Client: The target is a DUF6508 domain-containing protein from Pseudomonas akapageensis, possibly just one domain of it.

Target sequence: MEKLPPLSDQALGYVLQFAPSAALLKQLGEDSPQWEEAMMVFQRVLYATRFMAPFDWMKAFSGSKRAEMEDASLLDTADIEQVRRLLIAHVRADRFCPGHLSSIIRDGYLDRALDRLRVLSVAP

Starting nanobody: QVQLQESGGGLVQAGGSLRLSCAASGTTRTIEFMGWYRQAPGKERELVAGILLGGITLYADSVKGRFTISRDNAKNTVYLQMNSLKPEDTAVYYCAVLVDDDDGYDPFKEYWGQGTQVTVSS

The two are predicted to dock like this:
């Protein structure tokens, strides 16, 4: 598995600050211009902070490992790099499947991933 | 092809000020993000300050209150006003932009300037 470049605590803080929640999606509606703007802002932050990194996500989550990409329970025990790999994969998968990122937000996947990152960012 | 023209670096005494400028040219596509990154020898490149098209700004904790980022969308130019400079701010500063990319693997294509040296002497 390809190593990811280091991620600073500050970069992680920005990602947590700007990540949209399932509650926000419900409030705004998936088709609203405000939701589209929130999604655009989140993606820009992911790239500007270099949370996104070179990583062959299709190879990493191919075959029997594809199910791990979809299994939210794996987030509960993941380390920072593992959560980051999963999020990178989902963000990039959205390019091939319109509405994918909104779908995983709606399902609570992103909220669960962010909760895990918050726990990990407090640990020394 | 997007080209970034950086200016404003140099040598300055601690407590002094510099203003960096970076003008983007060579694209009609939306520039969704403009920012400044820095890299000191032996360290990772870090985001110093950034500004999104809608005006949302990002600042590294180490520069908050001292640095101010702004952009002029008509000129596709980003500015970094650096006040109260410290020796720890010494680095090569890189301008970078994220340009909307309909055809790419990622939704944005990133372009980098060649970098400008900022040296803060005590």
């Amino acid at each position: 598995m390809e190593k990811l470049p280091p991620l600073s605590d500050q970069a992680l803080g920005y990602v947590l600050q700007f990540a949209p929640s399932a509650a926000l999606l419900k409030q705004l509606g998936e088709d609203s211009p405000q939701w589209e703007e929130a999604m655009m802002v989140f993606q820009r932050v992911l790239y500007a902070t270099r949370f996104m990194a070179p990583f062959d996500w299709m190879k990493a989550f191919s075959g029997s490992k594809r199910a791990e990409m979809e299994d939210a329970s794996l987030l509960d025990t993941a380390d920072i790099e593992q959560v980051r790999r999963l999020l990178i994969a989902h963000v990039r998968a959205d390019r091939f499947c319109p509405g994918h990122l909104s779908s995983i937000i709606r399902d609570g996947y992103l909220d669960r991933a962010l909760d895990r990152l918050r726990v990990l960012s407090v640990a020394p | 092809q997007v080209q970034l023209q950086e200016s404003g670096g140099g040598l300055v005494q601690a407590g002094g000020s510099l203003r960096l400028s970076c003008a983007a040219s060579g694209t009609t596509r939306t520039i969704e993000f403009m920012g400044w990154y820095r890299q000191a020898p032996g360290k990772e490149r870090e985001l110093v300050a950034g500004i999104l098209l809608g005006g949302i700004t990002l600042y590294a904790d180490s520069v908050k209150g001292r640095f101010t980022i702004s952009r002029d969308n008509a000129k596709n130019t980003v500015y970094l006003q650096m006040n109260s400079l410290k020796p720890e701010d010494t680095a090569v500063y890189y301008c970078a932009v994220l340009v909307d990319d309909d055809d790419g693997y990622d939704p944005f294509k990133e372009y980098w300037g060649q970098g400008t040296q900022v040296t803060v002497s005590s």

Where is the site?

Consultant: Mostly on helices, around target Y14 and F18, V41 to A48, W57, and R92 to F96, plus R50 in a loop. Numbering is sequential along each chain, without an antibody scheme. All structures and effects on binding here are computed, not measured. Mutations are in the binder, and each step is compared with the incumbent, the best design so far.

Client: Take I56W/D106Q first. I56, in CDR2, packs on target F18 and V41. D106, in CDR3, hydrogen-bonds to target Y47 and salt-bridges R92.

Consultant: The pair is predicted to destabilize the complex greatly, leaving no reliable pose. Tryptophan's bulk or the lost charge could be responsible.

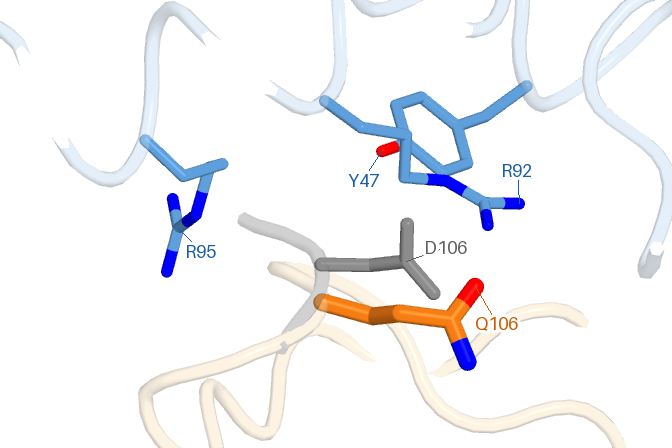
D106Q beside target Y47, R92 and R95, with the old side chain gray, the new orange and target residues blue. Only one of the repeated predictions is pictured each time, with dashes for its possible hydrogen bonds; the discussion ignores those that don't recur across predictions.

Client: What about P107Y? That CDR3 proline rests on target Y47.

Consultant: It is predicted to stabilize the complex and becomes the incumbent. Tyrosine packs on target Q43, Y47, D94 and R95, hydrogen-bonding to the last three. Its ring probably fills space proline cannot reach, and its backbone gains a hydrogen-bond donor.

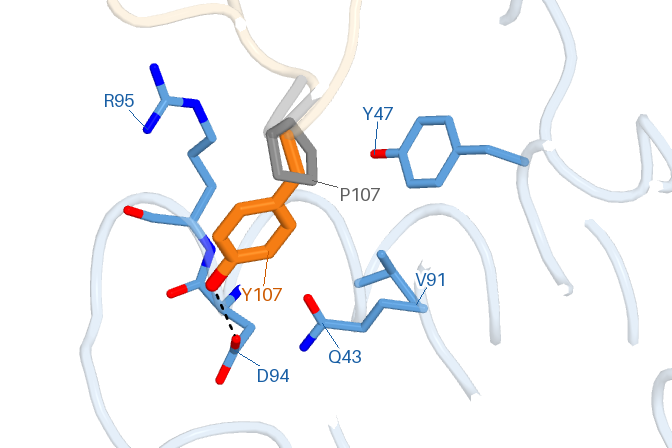
P107Y with target Q43, Y47, D94 and R95.

Client: And F33L/I56V? F33, in CDR1, touches target A48, while I56 spans F18 and V41.

Consultant: Destabilization is predicted. Leucine keeps A48, but valine loses V41, and binder L98 loses A48. The smaller side chains may underfill these hydrophobic patches.

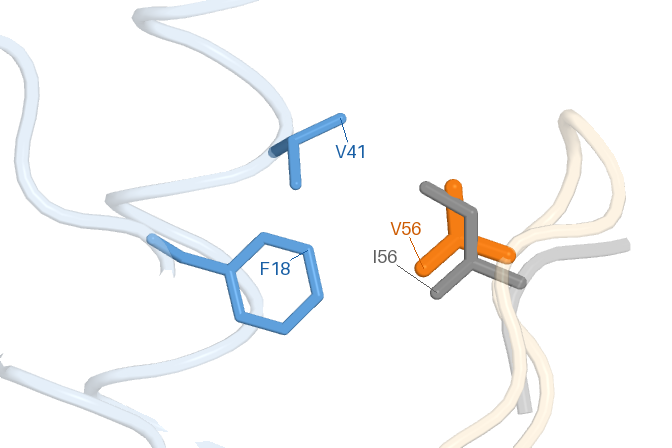
I56V with target F18 and V41.

Client: D106Q/Y107A changes the partner of target R92 and the ring against D94 and R95.

Consultant: The complex is predicted to be less stable. The salt bridge goes, and alanine retains only target Y47. Either loss could matter.

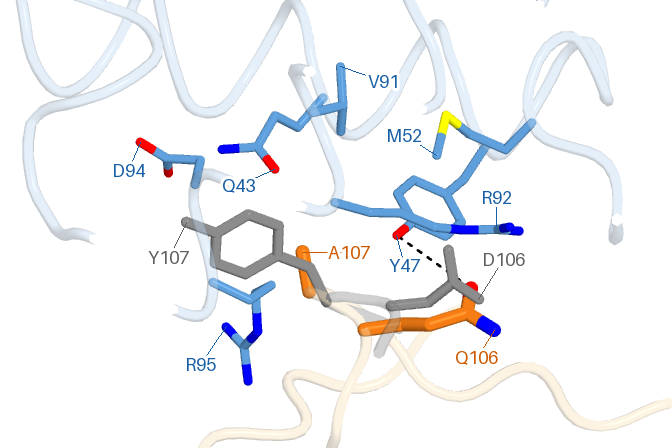
Y107A and D106Q with target Y47, R92, D94 and R95.

Client: How does G104T/E110D fare? In CDR3, G104's backbone hydrogen-bonds to target R95, and E110 salt-bridges R50.

Consultant: This step is predicted to stabilize the complex, so both mutations carry forward. Threonine only grazes target R95 and F96, D110 keeps the bridge, and binder Y105 gains packing on target W57. The contacts don't clearly explain the improvement.

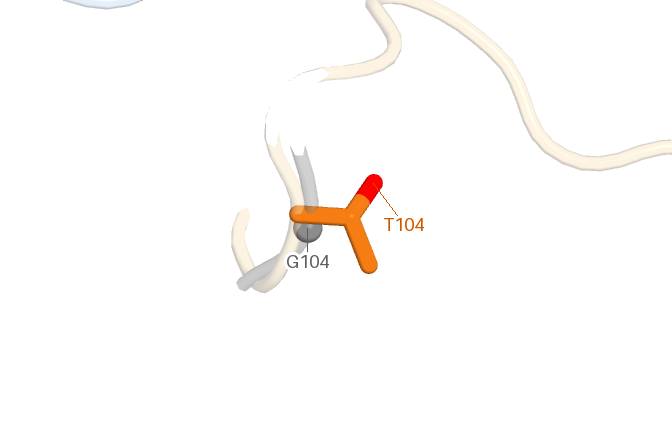
G104T, with no target residue near enough to draw.

Client: Consider I56L/L58V in CDR2. I56 covers target F18 and V41, and L58 covers Y14 and F18.

Consultant: A large destabilization is predicted, with no dependable pose. Both stay hydrophobic, so shape may matter here.

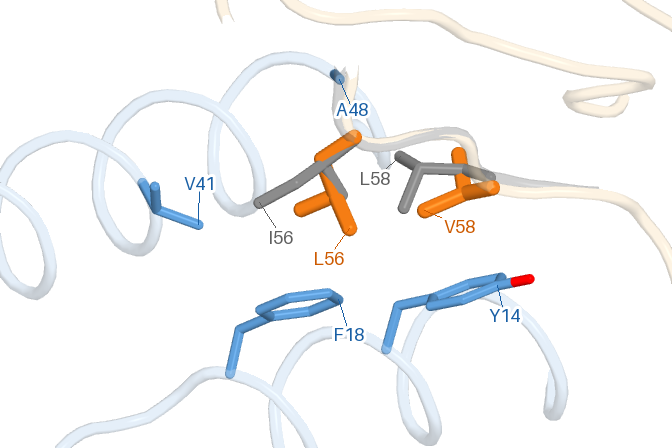
I56L and L58V, laid onto the earlier pose, with target Y14, F18 and V41.

Client: L58F/D106F puts rings where leucine meets target Y14 and F18, and aspartate meets Y47 and R92.

Consultant: It is predicted to destabilize the complex severely, and no convincing pose emerges. Crowding or the missing charge is plausible.

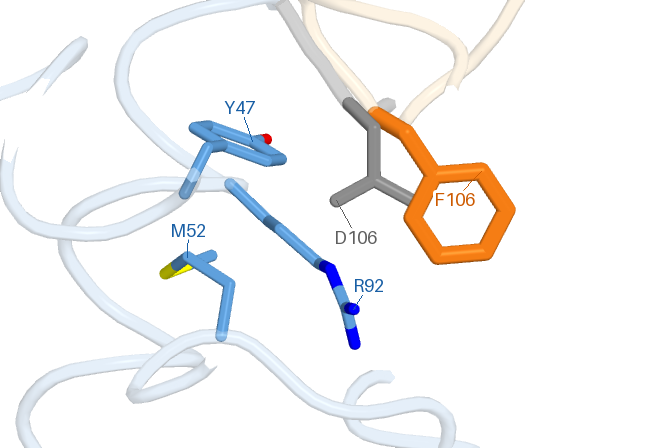
D106F with target Y47, M52 and R92.

Client: And D106G/F108L? D106 holds target Y47 and R92, and F108, also in CDR3, lies on Q43, R44 and Y47.

Consultant: Predicted stability drops sharply. Glycine merely brushes target R95, leucine loses Q43, and binder D101 loses its backbone bond to R95. The loop probably loses anchorage.

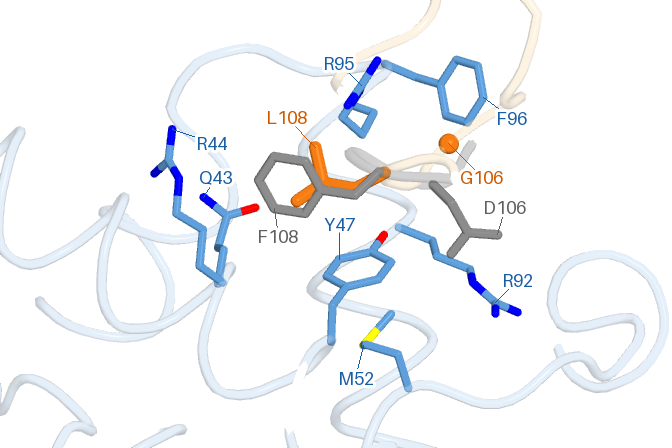
F108L and D106G with target Q43, R44, Y47 and R92.

Client: What of L58R/D106E? L58 sits on target Y14 and F18, and D106 pairs with R92.

Consultant: The prediction is a strongly destabilized complex without a trustworthy pose. Arginine may suit that patch poorly, or glutamate may overreach despite keeping the charge.

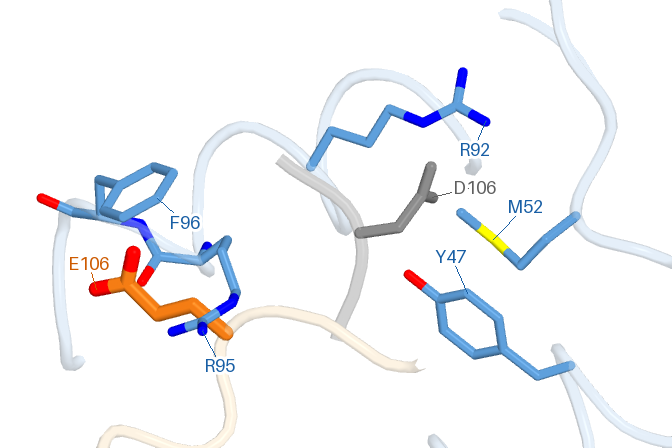
D106E, laid onto the earlier pose, with target Y47, R92 and R95.

Client: Now Y105D/D110E. In CDR3, Y105 packs on target W57, M58, R92 and F96, and D110 bridges to R50.

Consultant: Predicted stability is essentially unchanged, so the incumbent stays. D105 hydrogen-bonds to target W57 and salt-bridges R92, while E110 keeps R50. Polar gains may offset reduced packing.

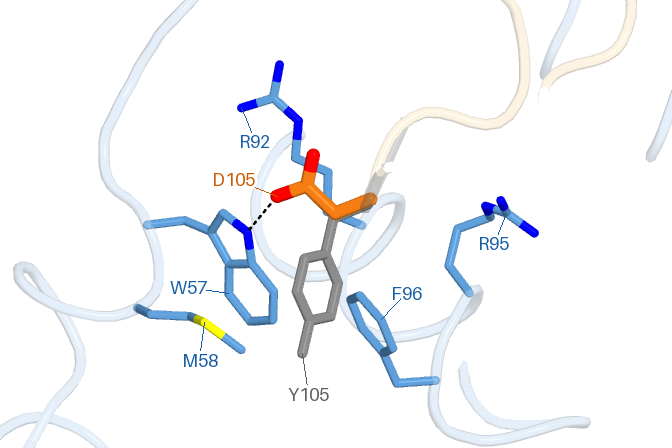
Y105D with target W57, M58, R92 and F96.

Client: How about L52V/Y107S? L52, in CDR2, packs on target V41 and R44, and Y107 on Q43, Y47, D94 and R95.

Consultant: Together they are predicted to destabilize the complex greatly. Valine loses V41 and serine keeps only Y47, so lost packing is the likely cause.

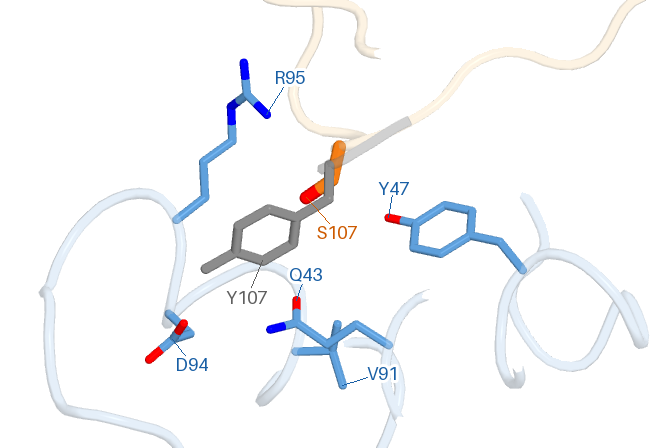
Y107S with target Q43, Y47, D94 and R95.

Client: And I56F/Y105D? I56 touches target F18 and V41, and Y105 touches W57, M58, R92 and F96.

Consultant: Stabilization is predicted, and this becomes the incumbent. F56 keeps both partners, D105 bonds to target W57 and R92, and binder L47 gains a backbone bond to target Q10. Phenylalanine may fill its patch better, though neither mutation appears alone.

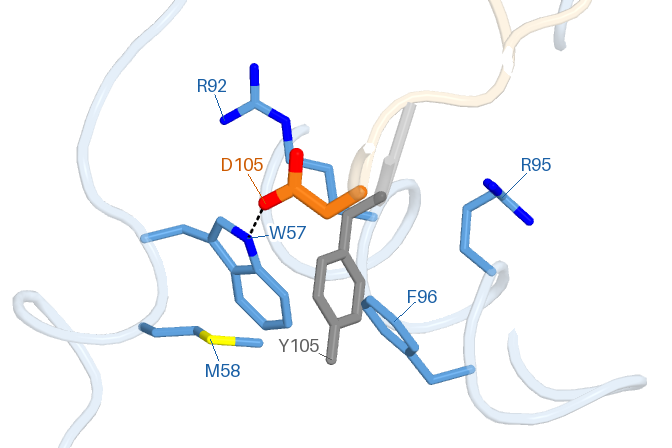
Y105D with target W57, R92 and F96.

Client: Take D102T/D106M. Both CDR3 aspartates make backbone bonds to target R95, and D106 also holds Y47 and R92.

Consultant: The complex is predicted to be far less stable. Threonine hardly reaches R95, and methionine packs on target Y47, M52 and R92 without polar bonds. Packing apparently cannot replace them beside these arginines.

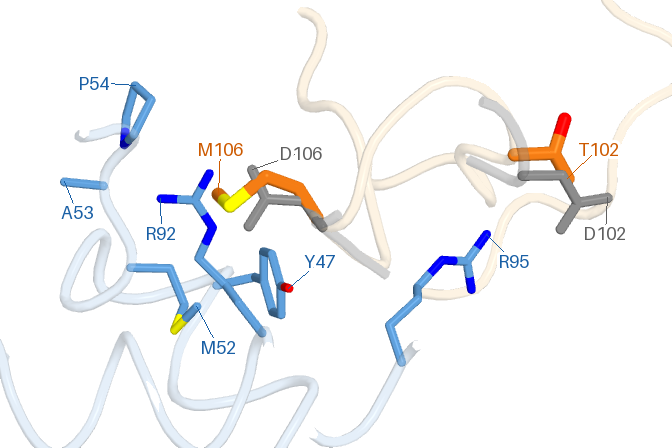
D106M and D102T with target Y47, M52, R92 and R95.

Client: Y107F removes the hydroxyl from a residue that hydrogen-bonds to target D94 and packs on Y47 and R95.

Consultant: No real change in stability is predicted, and tyrosine stays. Phenylalanine loses the D94 bonds but adds packing on target Q43 and V91, suggesting the ring matters more than the hydroxyl.

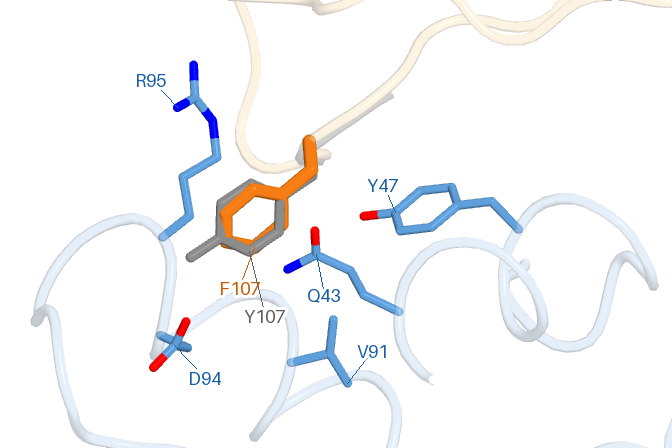
Y107F with target Q43, Y47, V91, D94 and R95.

Client: What about D102G/Y107R? D102's backbone bonds to target R95, and Y107 lies against Y47, D94 and R95.

Consultant: It is predicted to destabilize the complex. Glycine makes no lasting contact, and binder D105 loses its bridge to target R92. Arginine reaches target M40 but sits near R95, where like charges probably repel.

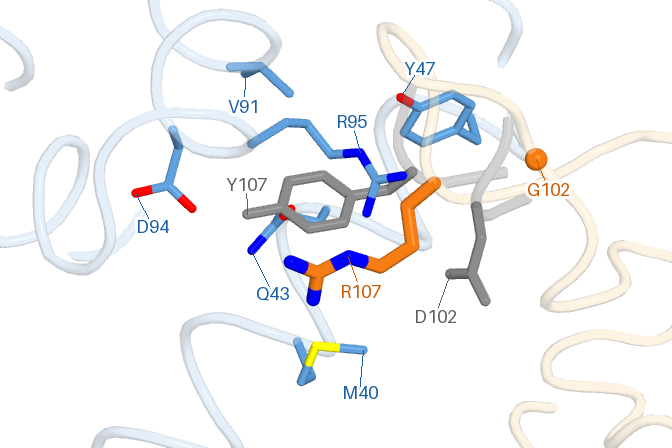
Y107R and D102G with target M40, Y47, D94 and R95.

Client: And F33Y/L98V? Both old residues touch target A48, and L98, in CDR3, also touches Y47.

Consultant: Heavy destabilization is predicted, with no credible pose. An added hydroxyl or a shorter side chain may spoil the fit around A48.

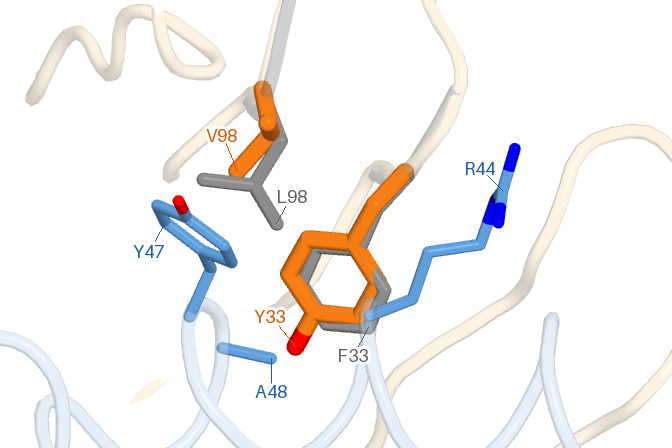
L98V and F33Y, laid onto the earlier pose, with target R44, Y47 and A48.

Client: Consider L52N/D101T. L52 packs on target V41 and R44, and D101's backbone, in CDR3, bonds to R95.

Consultant: These are predicted to destabilize the complex badly, leaving the pose unresolved. Polar asparagine may suit V41 poorly, but D101T could contribute.

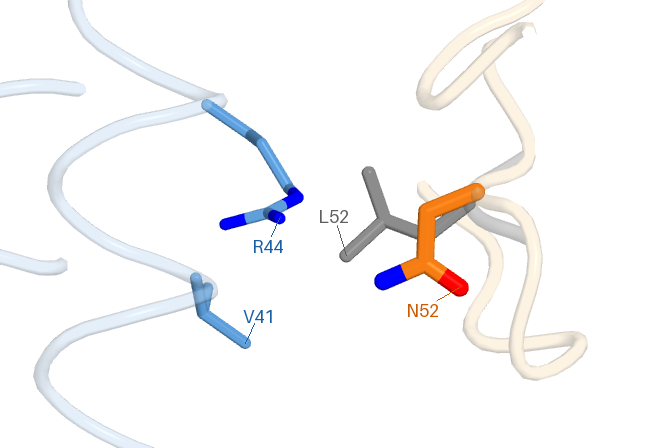
L52N, laid onto the earlier pose, with target V41 and R44.

Client: F33D replaces the ring on target A48.

Consultant: Alone, it is predicted to destabilize the complex greatly. Aspartate salt-bridges target R50, but A48 loses both this contact and binder L98, and binder Y59 loses its bond to target Y14. The ring probably supports the surrounding interface.

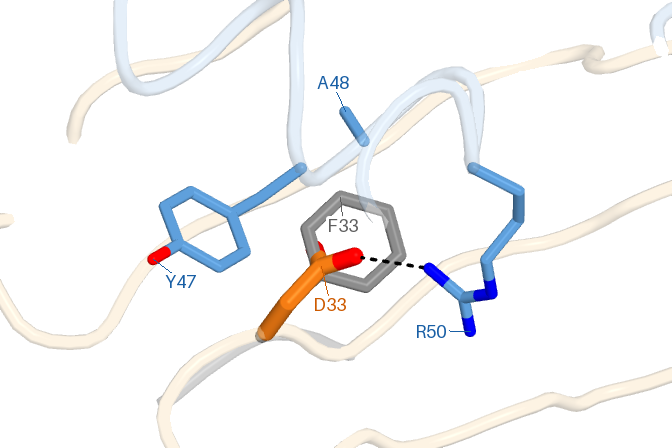
F33D, with the old binder laid onto the new pose, near target Y47, A48 and R50.

Client: Which design is best overall?

Consultant: The one carrying I56F/G104T/Y105D/P107Y/E110D. Its complex is predicted to be far more stable than the starting one, with a confidently modelled interface.

Final sequence: QVQLQESGGGLVQAGGSLRLSCAASGTTRTIEFMGWYRQAPGKERELVAGILLGGFTLYADSVKGRFTISRDNAKNTVYLQMNSLKPEDTAVYYCAVLVDDDDTDDYFKDYWGQGTQVTVSS

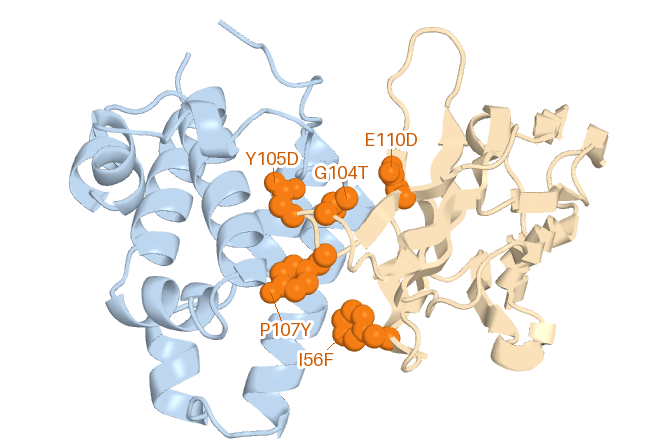
The whole final complex, target pale blue and binder pale orange, with side chains that differ from the start as orange spheres.

Client: So what does this target want?

Consultant: The predictions favor an aromatic ring at binder position 107, against target Y47, D94 and R95, and phenylalanine at 33, on A48. Single mutations support both.

The remaining evidence comes from paired mutations. It favors an acidic CDR3 facing target R92 and R95, especially aspartate at 106, since every step replacing it is predicted to destabilize the complex. Aspartate also works at 105. Hydrophobic L52, F56 and L58 cover target Y14, F18 and V41, while L98 and F108 flank Y47.

Avoid shrinking those hydrophobic side chains, placing positive charge beside target R95, or trading the ring at 33 for a salt bridge.